The binder covers a largely helical surface of internal virion protein A, from an unclassified Studiervirinae virus. One target helix presents a stripe of alanines and leucines bordered by charged side chains, and a neighbouring helix adds a tyrosine and an asparagine.

Target sequence: MANEMKPMFTKVKATLEHADRLSQNLSIEDCNELVASGSLREDYELRDVRNLLRTCVQFGGDVYTILDQYQVPIMIGGVAEDMGYFGAGTVWMLTSKTASMRPATQRAELLLMLSDHLNLCLQKYVKLHNVMWKKNTGHYRFLYNLGAKFREIPDKPDFLYFSFE

Starting binder: MLKERVEEAIKKLSPEQQKEVRKLLSSLKDKKDKQTFMHFFLAFREPEDVDAFLEAFKRWLKRK

All structures here are computer models, and every effect on binding is predicted from them rather than measured.

The binder has 64 residues, so any higher residue number belongs to the target. It meets the target mainly through helix 3, helix 4 and the loop between them. Each mutant is made from, and compared with, the best design so far, called the template. At first this is the starting binder.

The first mutant is F44T/R59H. In the template, loop residue Phe44 rests against the target's Ala104, Arg107, Ala108 and Leu111, while Arg59 in helix 4 forms a salt bridge with Glu109. The pair is predicted to weaken binding severely. The mutant has no reliable placement on the target, so its contacts cannot be read. Losing the ring, the charge or both could be responsible.

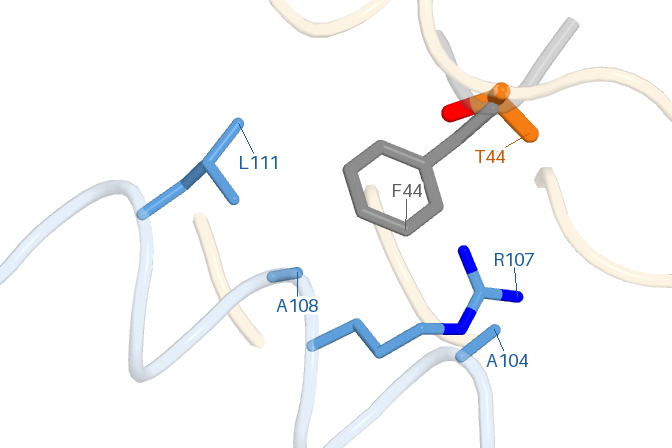
F44T laid onto the template's pose by Ala104, Arg107, Ala108 and Leu111, with the old side chain gray, the new one orange and target residues blue. Each close-up shows one of several predicted models, with close polar atoms joined by dashes; some don't hold up in repeat predictions, and the text doesn't count them.

A43S/F44Y adds a hydroxyl both to Phe44 and to Ala43, a helix 3 residue that grazes the target's Asn145. Binding is predicted to diminish sharply, and no convincing complex emerges. Burying a hydroxyl without a hydrogen-bond partner is generally costly, but this mutant cannot tell us which position is sensitive.

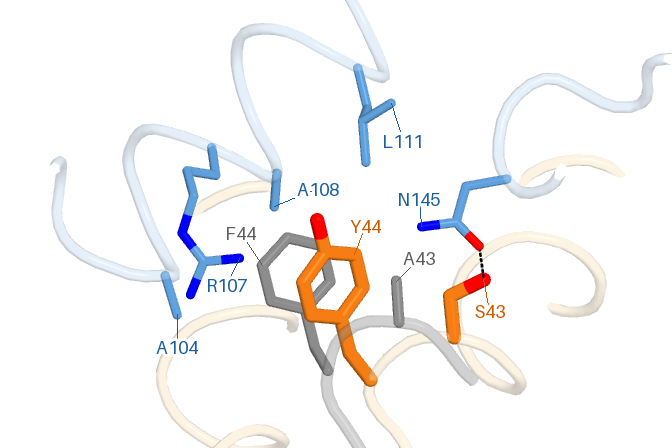
A43S and F44Y beside target residues Ala104, Arg107, Ala108, Leu111 and Asn145.

F44Y alone isolates the change to the ring lying between Ala104 and Leu111. It too is predicted to weaken binding greatly, leaving the binder's position uncertain. Tyrosine is therefore enough to do the damage without Ser43. The patch probably lacks either room or a polar partner for the extra oxygen.

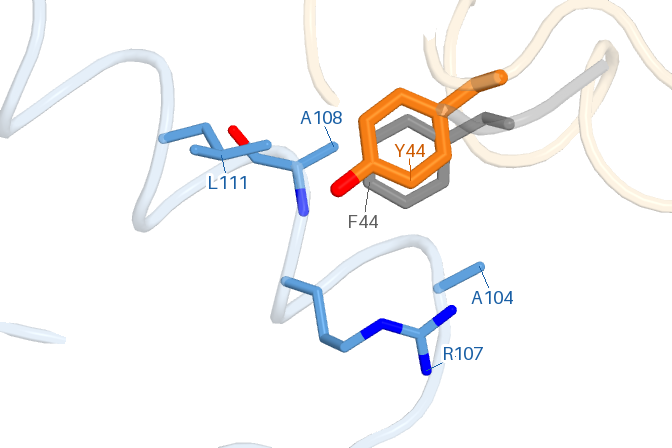
F44Y among the target's Ala104, Arg107, Ala108 and Leu111.

F44V replaces the same ring, on the same patch, with a small branched hydrocarbon. Predicted binding diminishes steeply, again without a dependable model of the complex. Being nonpolar is apparently not sufficient here. Valine and threonine may be too short, and tyrosine too long or polar, for a space that phenylalanine fits.

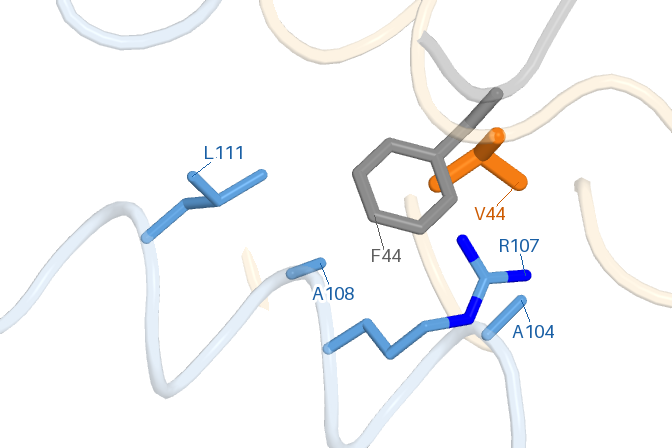
F44V facing Ala104, Arg107, Ala108 and Leu111 of the target.

In helix 1, R5K exchanges an arginine that hydrogen-bonds to the target's Tyr144 for another positive residue. Binding is predicted to stay about the same, and the template is kept. Lys5 makes no lasting contact, while the binder's His39 settles against Gly147. Either the hydrogen bond is worth little or the new contact offsets its loss.

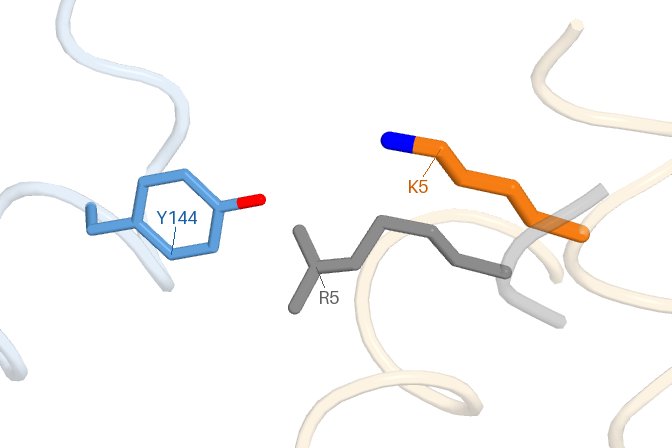
R5K near the target's Tyr144.

R5M removes the charge as well as the group that bonds to Tyr144. Predicted binding is essentially unchanged, so Arg5 stays. Met5 only brushes the tyrosine. With both replacements tolerated, this hydrogen bond seems to contribute little, as is common where water can readily take a partner's place.

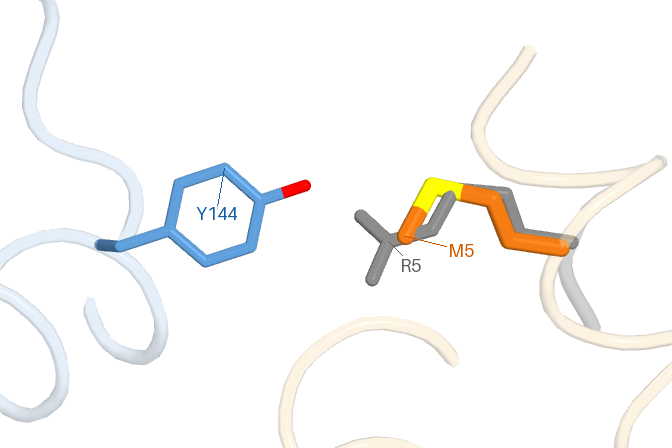
R5M alongside target residue Tyr144.

R5Q/A52K alters that arginine together with Ala52, which sits in helix 4 against the target's Ala104 and Thr105. The combination is predicted to weaken binding drastically, and no credible bound arrangement is found. Given the tolerance of position 5, the likelier cause is a long lysine wedged between closely spaced helices, though neither change is tested alone.

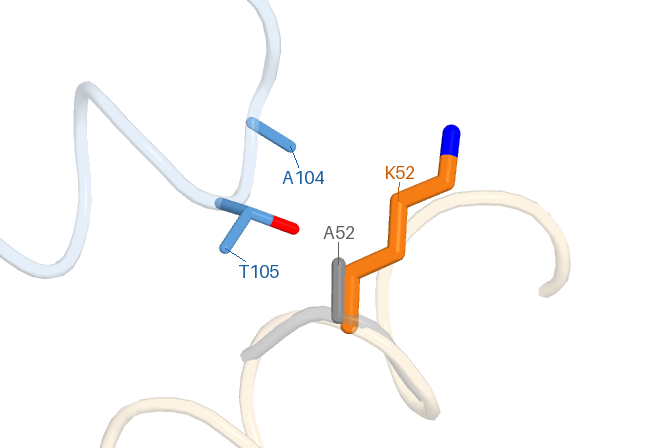
A52K opposite the target's Ala104 and Thr105.

H39Y enlarges a helix 3 histidine that only skims Tyr144, Asn145 and Gly147 of the target. It is predicted to strengthen binding, and this mutant becomes the template. Tyr39 packs against Tyr144 and Asn145, and elsewhere the binder's Asp49 gains a salt bridge to Arg107. The larger ring plausibly closes a gap that histidine leaves open.

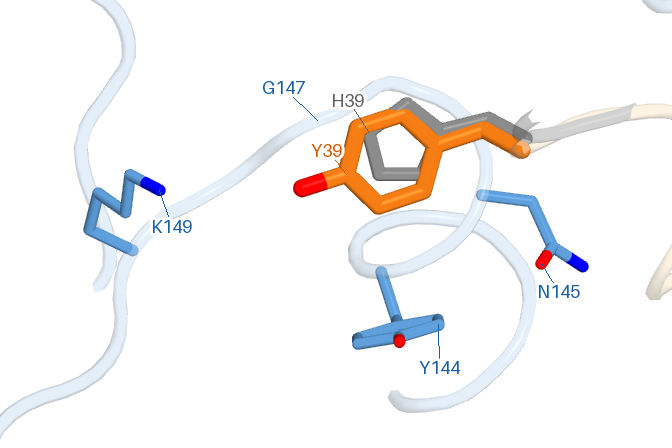
H39Y with target residues Tyr144, Asn145, Gly147 and Lys149.

R59Q puts a neutral amide in place of the arginine paired with the target's Glu109. The change is predicted to diminish binding and is not kept. Gln59 finds no stable partner, and the binder's Ala56 also loses touch with Glu109, although Tyr39 gains packing with Gly147. Unlike the Arg5 hydrogen bond, this charge pair appears to matter.

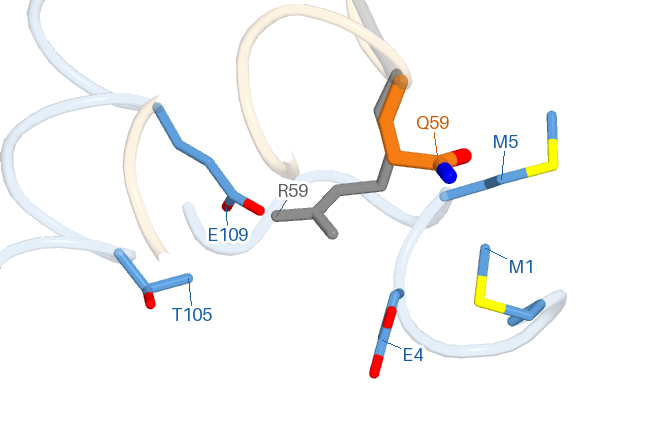
R59Q with the target's Thr105 and Glu109, along with its Met1, Glu4 and Met5.

A43K/F57L changes the alanine near Asn145 and a helix 4 phenylalanine that leans on the target's Leu112. Binding is predicted to weaken greatly, and the binder cannot be placed with confidence. Leucine may cover Leu112 less well, or lysine may bring an unwelcome charge to the interface. The effects cannot be separated.

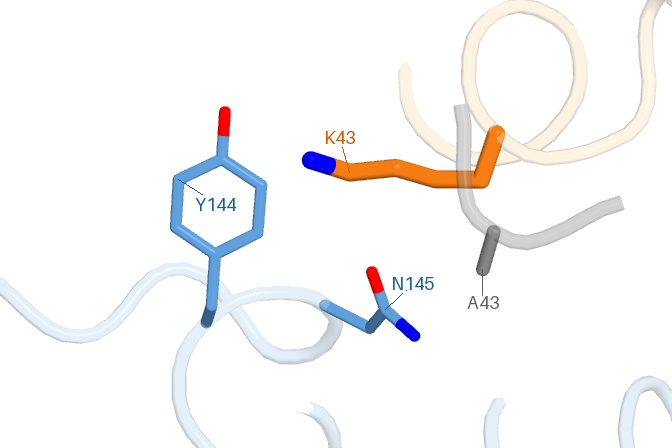
A43K next to Tyr144 and Asn145 of the target.

Q35E introduces a negative charge at a helix 3 glutamine that has no consistent contact with the target. The prediction hardly shifts, and the template stands. Glu35 is equally unengaged, which probably explains the indifference. Tyr39 picks up packing with Gly147, to no evident benefit.

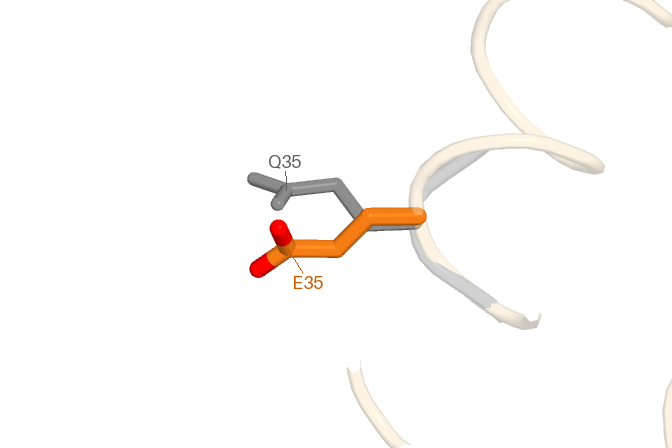
Q35E, with no target residue near enough to draw.

V21L/A43S combines a change in helix 2, where Val21 has no regular target partner, with serine at the alanine bordering Asn145. It is predicted to diminish binding severely and yields no trustworthy complex. The template's contacts do not explain so large a loss. Leucine might disturb the binder's own fold, but that is conjecture.

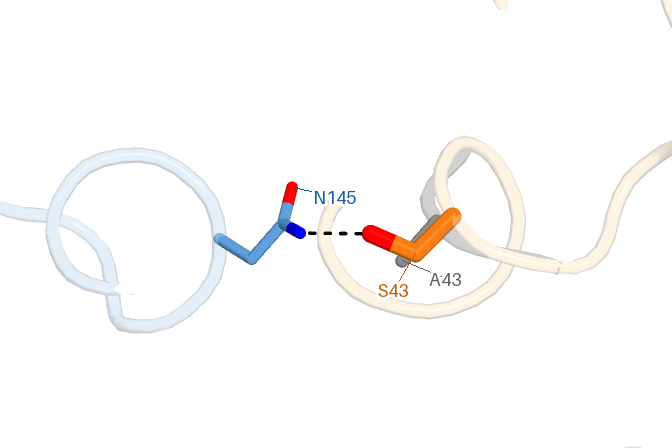
A43S beside the target's Asn145.

R5Q/F40Y changes the arginine by Tyr144 and helix 3's Phe40, which nestles among the target's Leu111, Leu112, Ser115, Asn145 and Leu146. Predicted binding weakens sharply, with no well-defined bound position. Since position 5 has accepted other residues, suspicion falls on the tyrosine hydroxyl, which would have to enter crowded, leucine-rich surroundings.

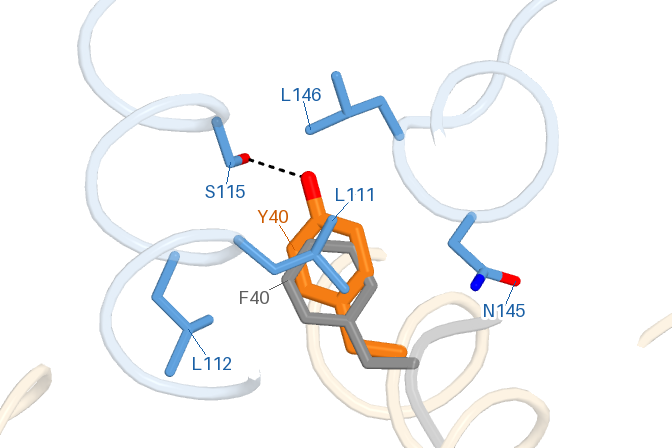
F40Y amid target residues Leu111, Leu112, Ser115, Asn145 and Leu146.

A43Y/A52G enlarges the alanine at the edge of Asn145 and removes the methyl group that meets Ala104 and Thr105. Together the changes are predicted to boost binding, and both enter the template. Tyr43 lies against Arg141 and Asn145, while the Gly52 backbone hydrogen-bonds to Thr105. The binder's Ala56 shifts from Glu109 to Thr105 and Ala108, its Lys32 loses a hydrogen bond to Asn119, and its Arg63 loses a salt bridge to Glu109. Glycine may let helix 4 sit closer, consistent with the earlier Lys52 result, but either change could supply the gain.

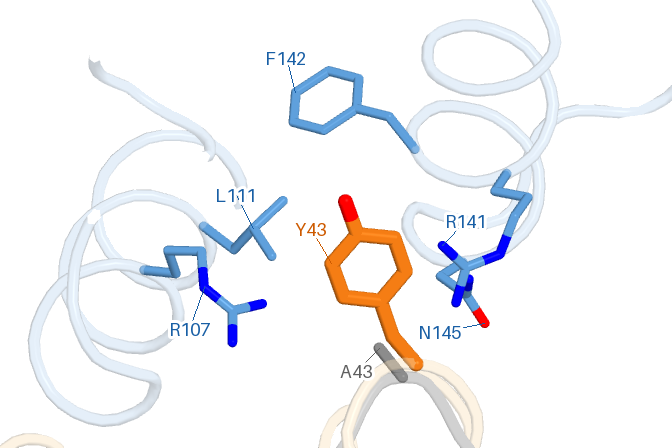
A43Y with the target's Arg107, Leu111, Arg141, Phe142 and Asn145.

T36L/Y43S replaces Thr36, a helix 3 residue in slight contact with Leu112, and the new tyrosine lying on Arg141 and Asn145. Binding is predicted to remain much as it is, and neither change is adopted. Leu36 grazes Leu112 and Ser115, Ser43 hydrogen-bonds to Asn145, and Phe44 loses its packing with Leu111. A large ring at position 43 seems dispensable, unless the leucine is compensating.

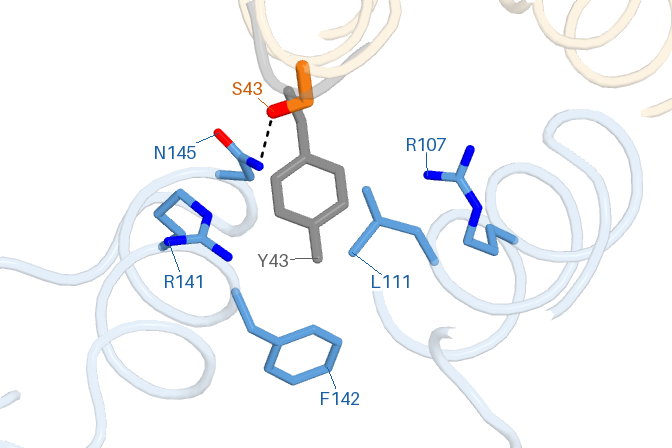
Y43S near Arg107, Leu111, Arg141, Phe142 and Asn145 of the target.

F40I substitutes a branched aliphatic side chain for the ring now touching Leu111, Leu112, Ser115 and Asn145. This is predicted to strengthen binding, and Ile40 is carried forward. It keeps only the leucine contacts, while Tyr39 gains a backbone hydrogen bond to Asn145 and packing with Gly147. The smaller residue may preserve the useful nonpolar contact while letting its neighbour seat better.

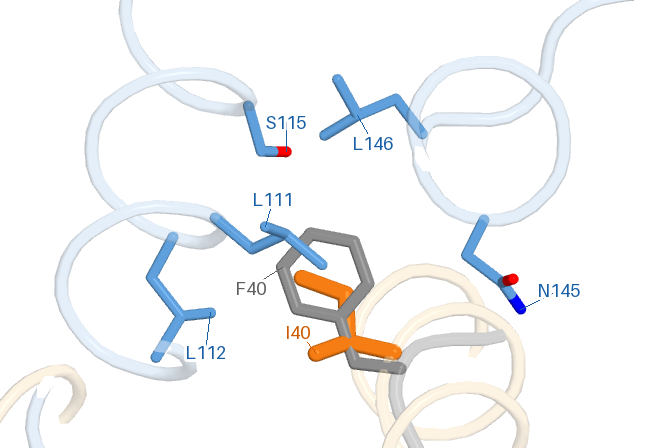
F40I among the target's Leu111, Leu112, Ser115, Asn145 and Leu146.

T36L/I40T makes position 36, which skims Leu112 and Ser115, more hydrophobic, and position 40, which presses on Leu111 and Leu112, more polar. The mutant is predicted to diminish binding greatly. Leu36 does pack against Leu112 and Ser115, but Thr40 retains only Leu111, and Tyr39 loses its newly gained contacts. Threonine is probably too small and polar for this site, and extra packing nearby does not make up for it.

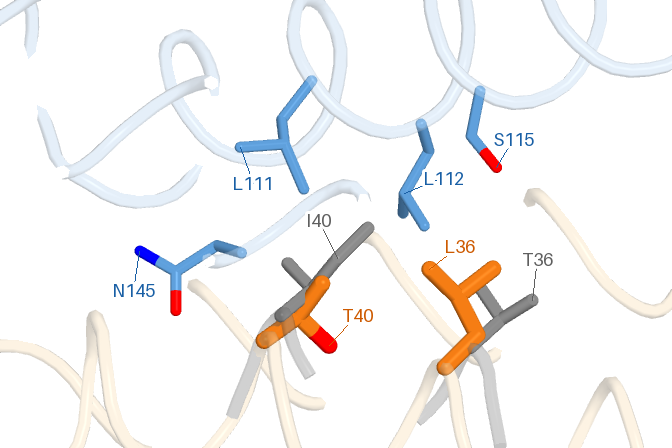
T36L and I40T facing target residues Leu111, Leu112, Ser115 and Asn145.

Y43G/E55I removes a tyrosine that, in the current template, contacts Leu111, Arg141, Phe142 and Asn145 and has a backbone hydrogen bond with Arg141. It also replaces Glu55, which lies on Thr105 from helix 4. The pair is predicted to boost binding and is kept. Gly43 scarcely reaches Asn145, Ile55 packs against Thr105, and the binder's Leu42 now meets Tyr144. Isoleucine may suit the threonine's methyl group better than glutamate does, and removing the ring may let helix 3 resettle. Neither change can be credited alone.

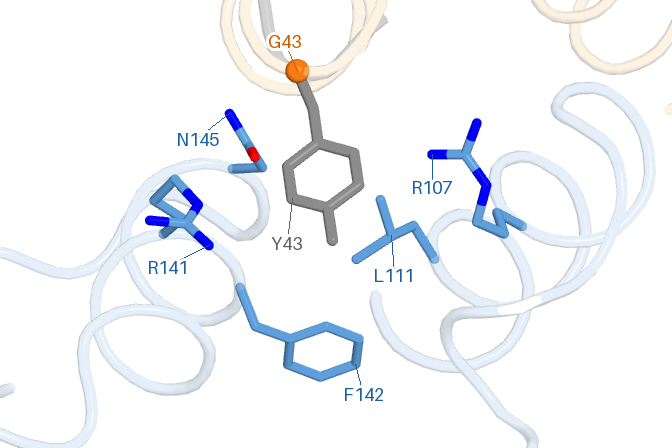
Y43G beside the target's Arg107, Leu111, Arg141, Phe142 and Asn145.

This last mutant is the best design overall. It carries H39Y/F40I/A43G/A52G/E55I relative to the start, has a confidently modelled interface, and is predicted to bind far more strongly than the starting binder.

Final binder: MLKERVEEAIKKLSPEQQKEVRKLLSSLKDKKDKQTFMYIFLGFREPEDVDGFLIAFKRWLKRK

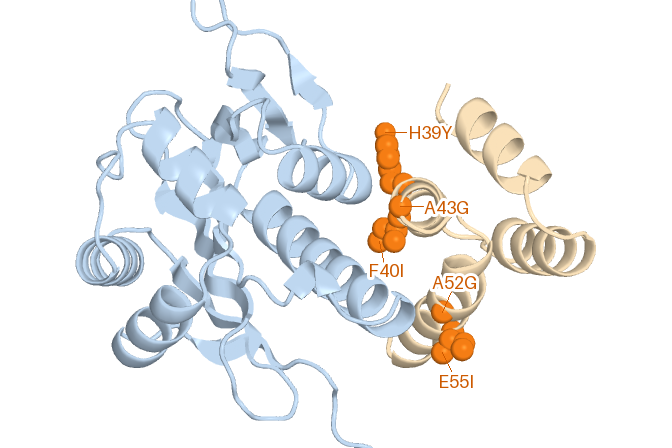
The final complex, with the target pale blue, the binder pale orange and side chains that differ from the start as orange spheres.

Against this target, the predictions favor well-fitted nonpolar side chains along the stripe from Ala104 to Leu112. On the binder, that means phenylalanine at 44, where no tested replacement is tolerated, and isoleucine at 40. Phe57 and Trp60 also cover Leu112, with Trp60 hydrogen-bonding to Asp116, though their individual worth is untested. Around this core, the models prefer tyrosine at 39 against Tyr144 and Asn145, and arginine at 59 to pair with Glu109. Asp49 provides a further salt bridge to Arg107. Glycine at 52 and isoleucine at 55 face Thr105 in the best design, each having arrived with a partner change.

Positions 5 and 35 appear permissive, and position 43 needs no large side chain. The predictions argue against shrinking or adding a hydroxyl to Phe44 and against neutralizing Arg59. Less certainly, because the evidence comes from paired changes, they also discourage hydroxyl-bearing residues at 40 and lysine at 43 or 52.